# Mutating a minibinder against a halobacterial output domain

The starting design is a 65-residue, three-helix minibinder that rests its first two helices against the halobacterial output domain-containing protein of *Natronococcus pandeyae*.

Target: MSPKSKPTAERHQFQFATDTADPTVALAEAIASVTDRDPLDLPPLYETVDTIAFGRLVSSSDDVTISFEVDGLDVLVDGTGKIVVAGQ

Starting binder: SEEIEKLISRLKYLFGFPARKEKDEEIIEEFFNIIVSYIKLKYGNVSPEEIEEMRKIFYKLVKQQ

Computed backbone of the complex, before any changes:
């Protein structure tokens, strides 16, 4: 027995090295990967999140978790370097 | 050199510098560091001389706003 349709979007997980990689760069790469685009073709991230504040918060503690929506995608990022992107 | 200027200009737009319009030197430098981090990720480590050349290009583009 299966539902006819499935509105639930697929979850995509990424990991970046918090000591060598910038969280904002990693976010752009993750979104680009999920949307099958070149990162340089993304719309400006500033329309969704303050990129400076975002980077500062993610870098401030392993225990920080930030979630928001961008381009219809649900995004979660934490201070350990985990990024989860899901559609809708 | 012309290729790097186009790349820096595009990265500046992507990461949101034009929309902020602020002139705080600390914030401008933080955006530059984001751009350098992207370039290191995509193209490997860059020398201090290359970083300074990219800095000159970035700050020139910032001043043109």

On the binder's first helix, Leu14 lies against target Leu42, while Phe15 meets target Thr24, Val25, Ala28 and Leu45. The second helix stretches from target Ile52 and Arg56 to target Pro39 and Leu40.

All structures and binding outcomes here come from computer models, not measurements. Each trial mutates the reference, meaning the best design so far, and residues belong to the binder unless labelled as the target's.

## Leu11Thr, Phe15Met and Lys42Arg

Do Leu11Thr, Phe15Met and Lys42Arg affect binding at all? Yes, they are predicted to weaken it greatly. Leu11 normally touches target Leu40 and Phe15 covers a largely nonpolar patch, but the variant cannot be placed reliably. Reduced hydrophobic contact is a plausible cause.

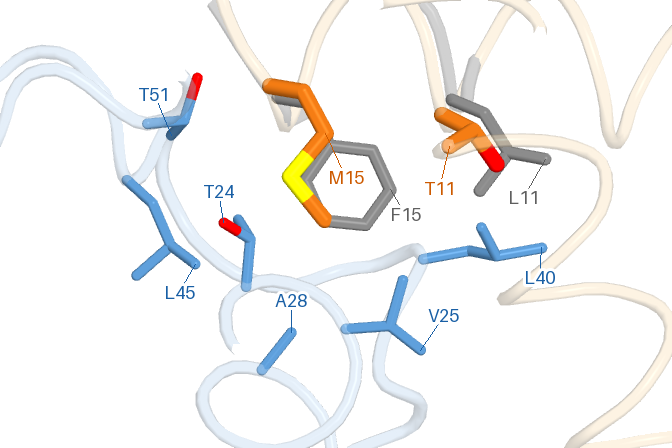
Phe15Met and Leu11Thr near target Val25, Leu40 and Leu45, with old side chains gray, new ones orange and target residues blue. Here and below, any dashes link polar atoms that lie close in one sampled model; the text counts only contacts that most of the models share.

## Glu30Trp and Tyr38Ile

Is the Glu30Trp and Tyr38Ile variant predicted to bind more strongly? No, it is modelled as weaker. Trp30 trades a salt bridge with target Arg56 for a hydrogen bond to target Asp22, and the shorter Ile38 no longer reaches target Leu40. Either loss could matter.

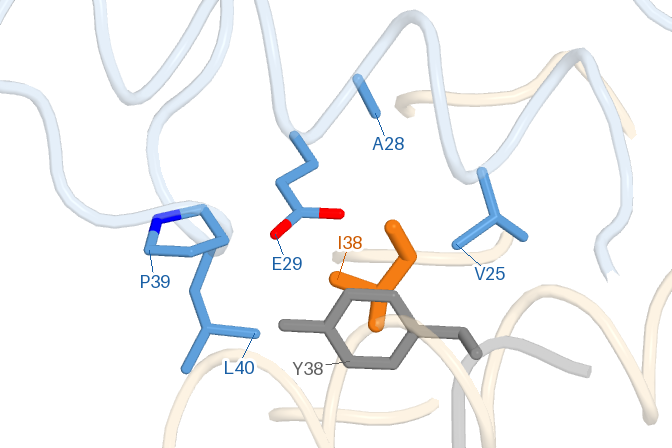
Tyr38Ile near target Val25, Pro39 and Leu40.

## Tyr38Phe and Leu41Ser

Are Tyr38Phe and Leu41Ser together affinity-enhancing, affinity-reducing or neutral? Affinity-enhancing, by prediction, and this variant becomes the reference. Phe38 keeps the ring's contacts with target Val25, Pro39 and Leu40. Ser41 hydrogen-bonds to target Glu29, probably suiting that acid better than leucine does. The unchanged Lys42 also gains a salt bridge to target Asp38.

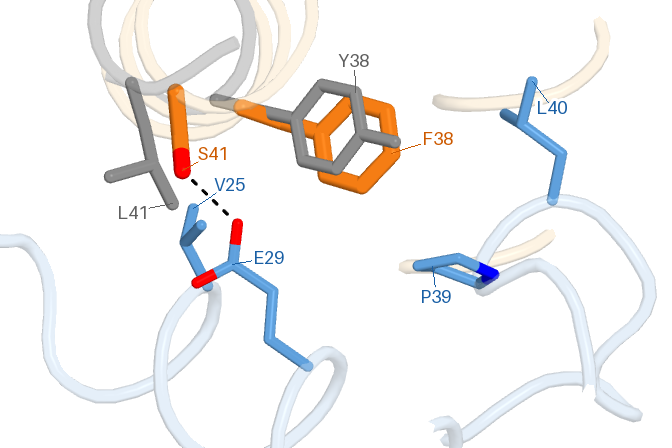
Tyr38Phe and Leu41Ser with target Val25, Glu29, Pro39 and Leu40.

## Phe31Tyr and Lys42Arg

Phe31Tyr with Lys42Arg: gain, loss or wash? A large predicted gain, and both carry forward. Tyr31 still rests on target Ile52, and Arg42 keeps lysine's contacts with target Asp38 and Leu40. Elsewhere, Leu14 adds a backbone hydrogen bond to target Tyr46 and Glu30 settles against target Arg56. The overall fit may improve, though neither mutation can be credited alone.

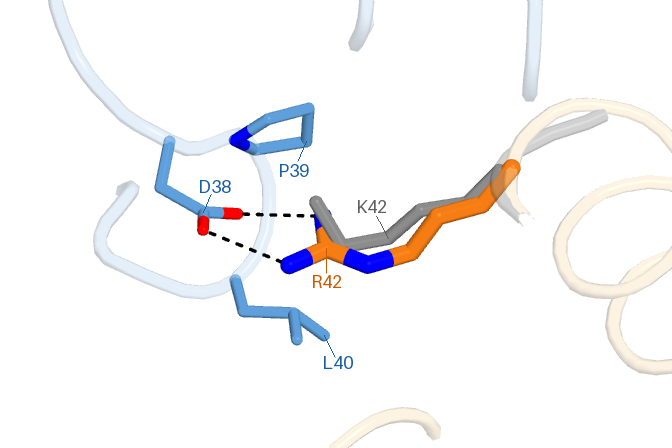
Lys42Arg beside target Asp38, Pro39 and Leu40.

## Leu14Arg, Tyr31Glu and Ile34Arg

Might Leu14Arg, Tyr31Glu and Ile34Arg make binding poorer? Yes, much poorer binding is expected, with no dependable pose. The original side chains touch target Leu42, Ile52 and Thr24 respectively, uncharged partners that probably offer little compensation for burying a charge.

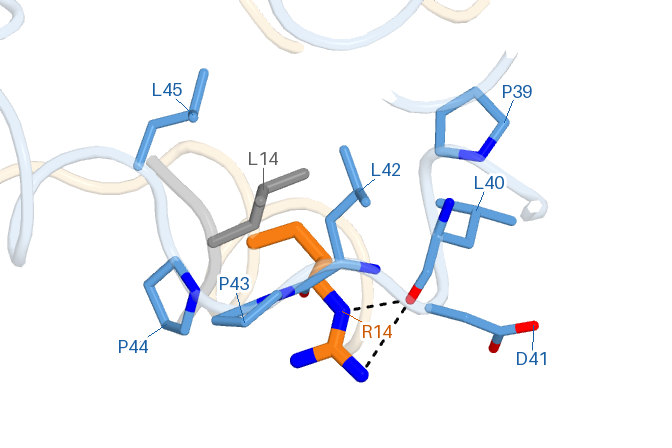
Leu14Arg near target Leu42, Pro44 and Leu45.

## Ala19Leu and Ile34Leu

What would you expect from Ala19Leu with Ile34Leu? Expect weaker binding. Leu19 reaches from the loop to target Tyr46, and Leu34 stays on target Thr24. However, Leu14 loses its backbone bond to target Tyr46 and Phe15 slips off target Val25 and Ala28, which may outweigh the added contact.

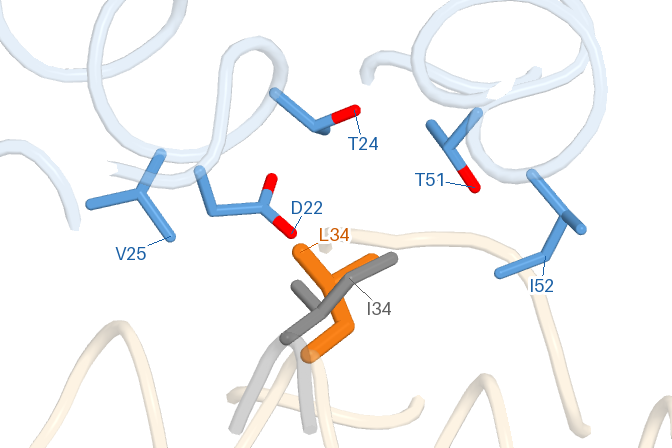
Ile34Leu near target Asp22, Thr24 and Ile52.

## Glu26Gln, Tyr31Phe and Ser41Pro

Do Glu26Gln, Tyr31Phe and Ser41Pro change binding? Yes, predicted binding falls sharply. Position 26 still only grazes target Arg56, and Phe31 stays on target Ile52, but Pro41 loses the hydrogen bond to target Glu29 and may distort its own helix. The two contacts gained alongside Tyr31 and Arg42 also disappear.

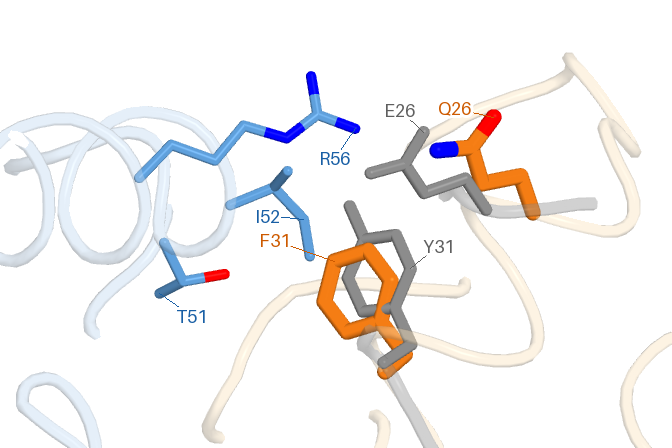
Tyr31Phe and Glu26Gln with target Thr51, Ile52 and Arg56.

## Phe15Leu and Gly16Ile

Are Phe15Leu and Gly16Ile predicted to strengthen binding? No, the variant is computed to be far weaker, and its placement is uncertain. Leucine may underfill the ring's site at target Thr24, Val25 and Ala28, while branched isoleucine may strain the loop where glycine skims target Tyr46.

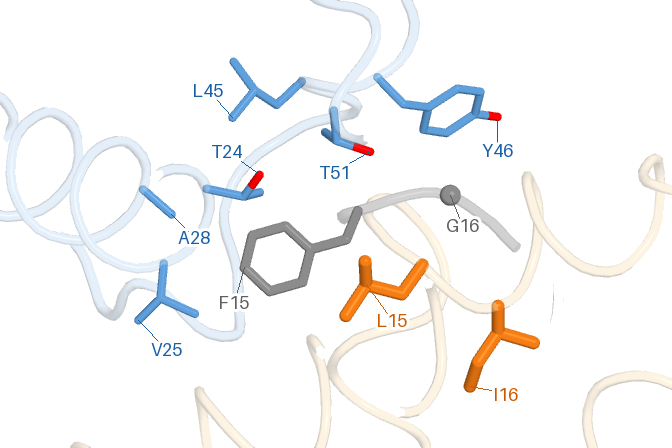
Phe15Leu and Gly16Ile near target Val25, Ala28 and Tyr46.

## Lys12Met and Leu14Gln

Does Lys12Met with Leu14Gln enhance affinity, reduce it or leave it alone? It reduces predicted affinity. Met12 gives up a marginal contact with target Tyr46. Gln14 hydrogen-bonds to the backbone of target Pro39 and Leu42, but loses leucine's packing and the backbone bond to target Tyr46. The new polar contacts seem an inadequate substitute.

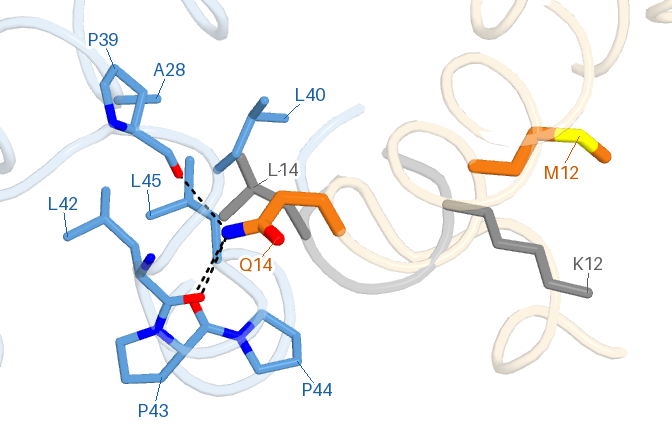
Leu14Gln and Lys12Met with target Pro39, Leu42 and Leu45.

## Phe15Pro, Glu26Ser and Arg42Glu

A quick check on Phe15Pro, Glu26Ser and Arg42Glu: gain, loss or wash? A large predicted loss, with no convincing bound arrangement. Proline removes the aromatic ring and constrains the backbone, while Glu42 would put a negative charge where arginine pairs with target Asp38. Both could contribute.

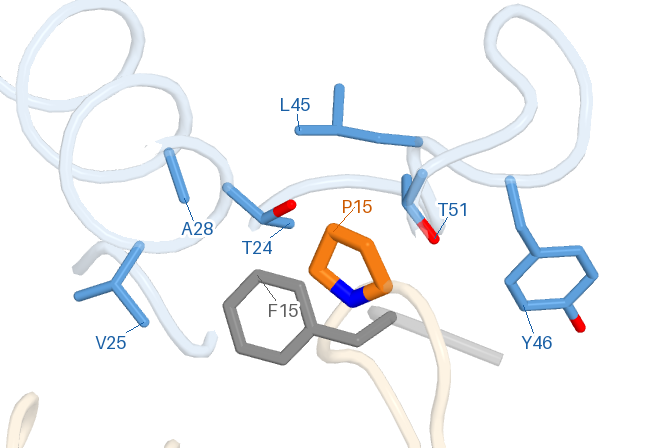
Phe15Pro near target Thr24, Ala28 and Thr51.

## Ile34Leu, Met54Ile and Tyr59Arg

Might the Ile34Leu, Met54Ile and Tyr59Arg variant bind more poorly? No, it is predicted to bind better and becomes the reference. Leu34 keeps contact with target Thr24, and Ser37 now meets target Asp22. Positions 54 and 59, on the third helix, make no consistent target contact before or after. Since Ile34Leu also appears in a losing trial, the source of the gain is unclear.

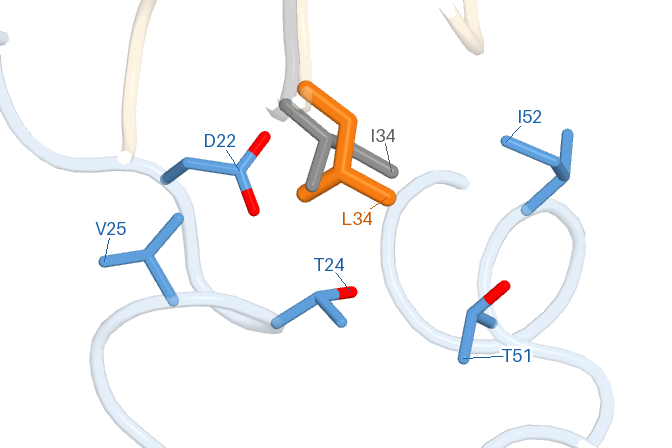
Ile34Leu with target Asp22, Thr24 and Val25.

## Leu14Arg, Ile27Met and Leu34Gln

What should happen with Leu14Arg, Ile27Met and Leu34Gln? Expect much weaker binding, as no trustworthy pose emerges. Ile27 only brushes target Arg56, so the likelier problem is replacing the leucines against target Leu42 and Thr24 with charged or polar side chains.

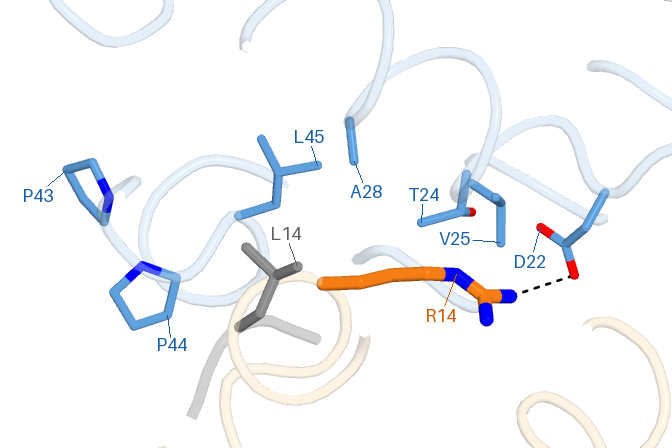
Leu14Arg with target Pro43, Pro44 and Leu45.

## Glu30Asp and Ser41Arg

Do Glu30Asp and Ser41Arg do anything to binding? Not really: the prediction is neutral, and the reference stays. The shorter Asp30 retains the salt bridge to target Arg56. Arg41 replaces serine's hydrogen bond to target Glu29 with a salt bridge and touches target Val25. Both charged target residues keep suitable partners, which may explain the tolerance.

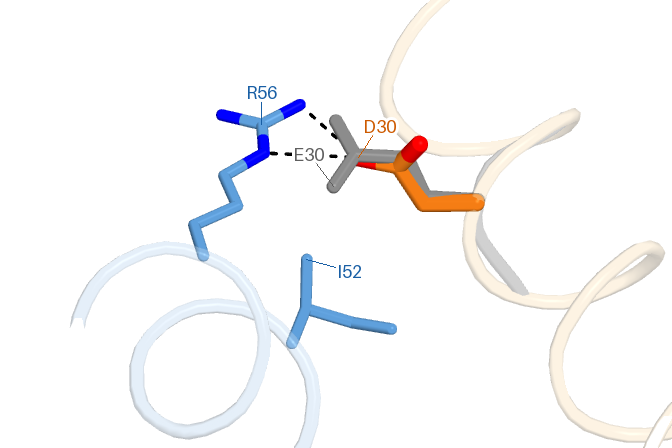
Glu30Asp beside target Ile52 and Arg56.

## Lys12Tyr and Leu34Gln

Is stronger binding predicted for Lys12Tyr with Leu34Gln? No, modelled binding is far weaker. Tyr12 finds no lasting partner, while Gln34 adds a hydrogen bond to target Thr24. Meanwhile, Tyr13, Leu14 and Phe15 lose contacts with target Pro44, Tyr46 and Ala28 respectively, suggesting that the first helix sits less well.

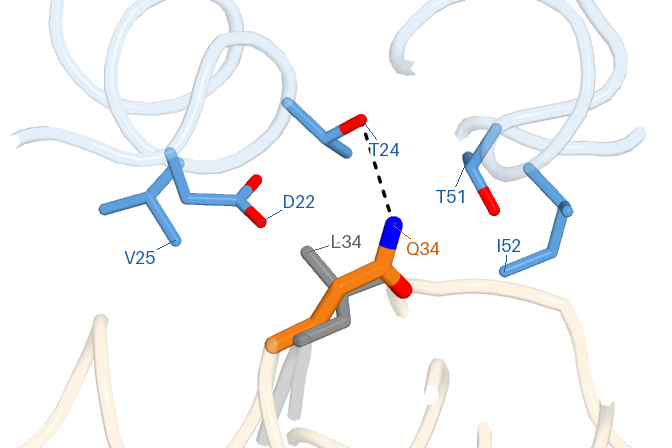
Leu34Gln near target Asp22, Thr24 and Thr51.

## Tyr13Met and Phe38Tyr

Would you class Tyr13Met with Phe38Tyr as enhancing, reducing or neutral? Neutral for predicted affinity, so neither is kept. Met13 only skims target Pro44, where tyrosine packs. Tyr38 loses target Pro39 but holds target Val25 and Leu40, so either ring seems acceptable.

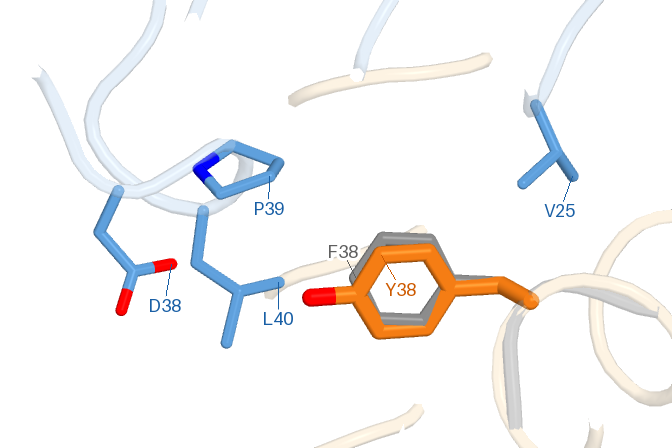
Phe38Tyr near target Val25, Pro39 and Leu40.

## Tyr13Phe, Phe15Ala and Glu30Gly

Are Tyr13Phe, Phe15Ala and Glu30Gly a gain, a loss or a wash? A large predicted loss, with no reliable placement. Phe13 keeps a ring, but alanine presumably leaves Phe15's site mostly empty, and glycine cannot form the salt bridge to target Arg56.

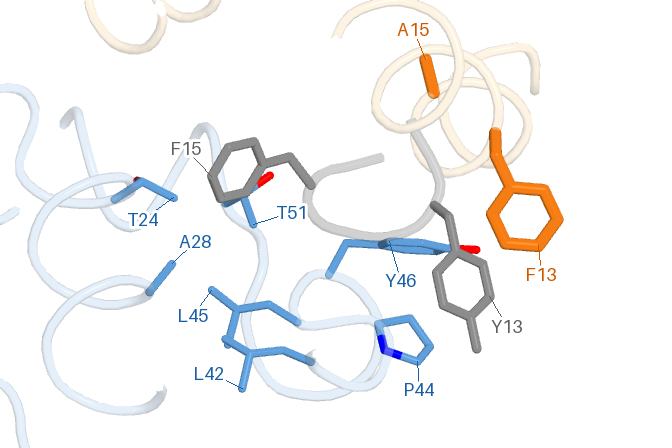
Phe15Ala and Tyr13Phe, laid onto the reference's pose, near target Ala28, Pro44 and Leu45.

## What this target wants

The best design carries Phe31Tyr, Ile34Leu, Tyr38Phe, Leu41Ser, Lys42Arg, Met54Ile and Tyr59Arg. It has a confidently modelled interface and is predicted to bind far better than the start.

Final binder: SEEIEKLISRLKYLFGFPARKEKDEEIIEEYFNLIVSFIKSRYGNVSPEEIEEIRKIFRKLVKQQ

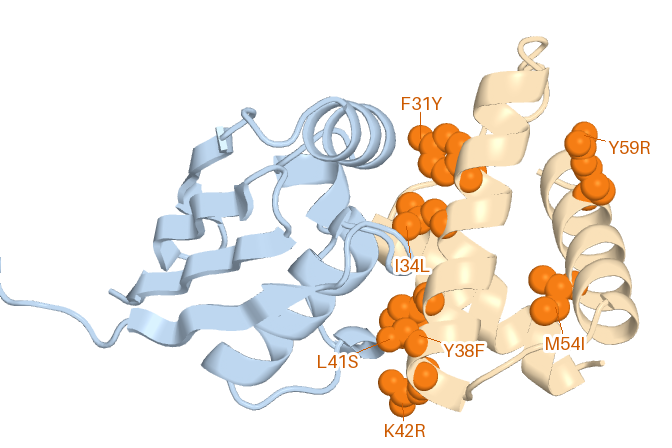
The final complex, with the target pale blue, the binder pale orange and side chains that differ from the start as orange spheres.

The predictions favor a hydrophobic center: Leu14 on target Leu42, with backbone bonds to target Leu45 and Tyr46, and Phe15 across target Thr24, Val25, Ala28 and Leu45. On the second helix, they favor tyrosine at 31 against target Ile52, leucine or isoleucine at 34 against target Thr24, and an aromatic ring at 38 over target Val25 and Leu40.

Around that center, they favor complementary partners: an acid at 30 for target Arg56, serine or arginine at 41 for target Glu29, and a positive side chain at 42 for target Asp38. Position 13 appears more forgiving.

They disfavor replacing Phe15, putting polar or charged residues at 14 or 34, and adding proline to the contact helices, although each of these is only tried alongside other mutations. A new hydrogen bond or nonpolar contact seems a poor bargain when Leu14 or Phe15 loses contacts in exchange.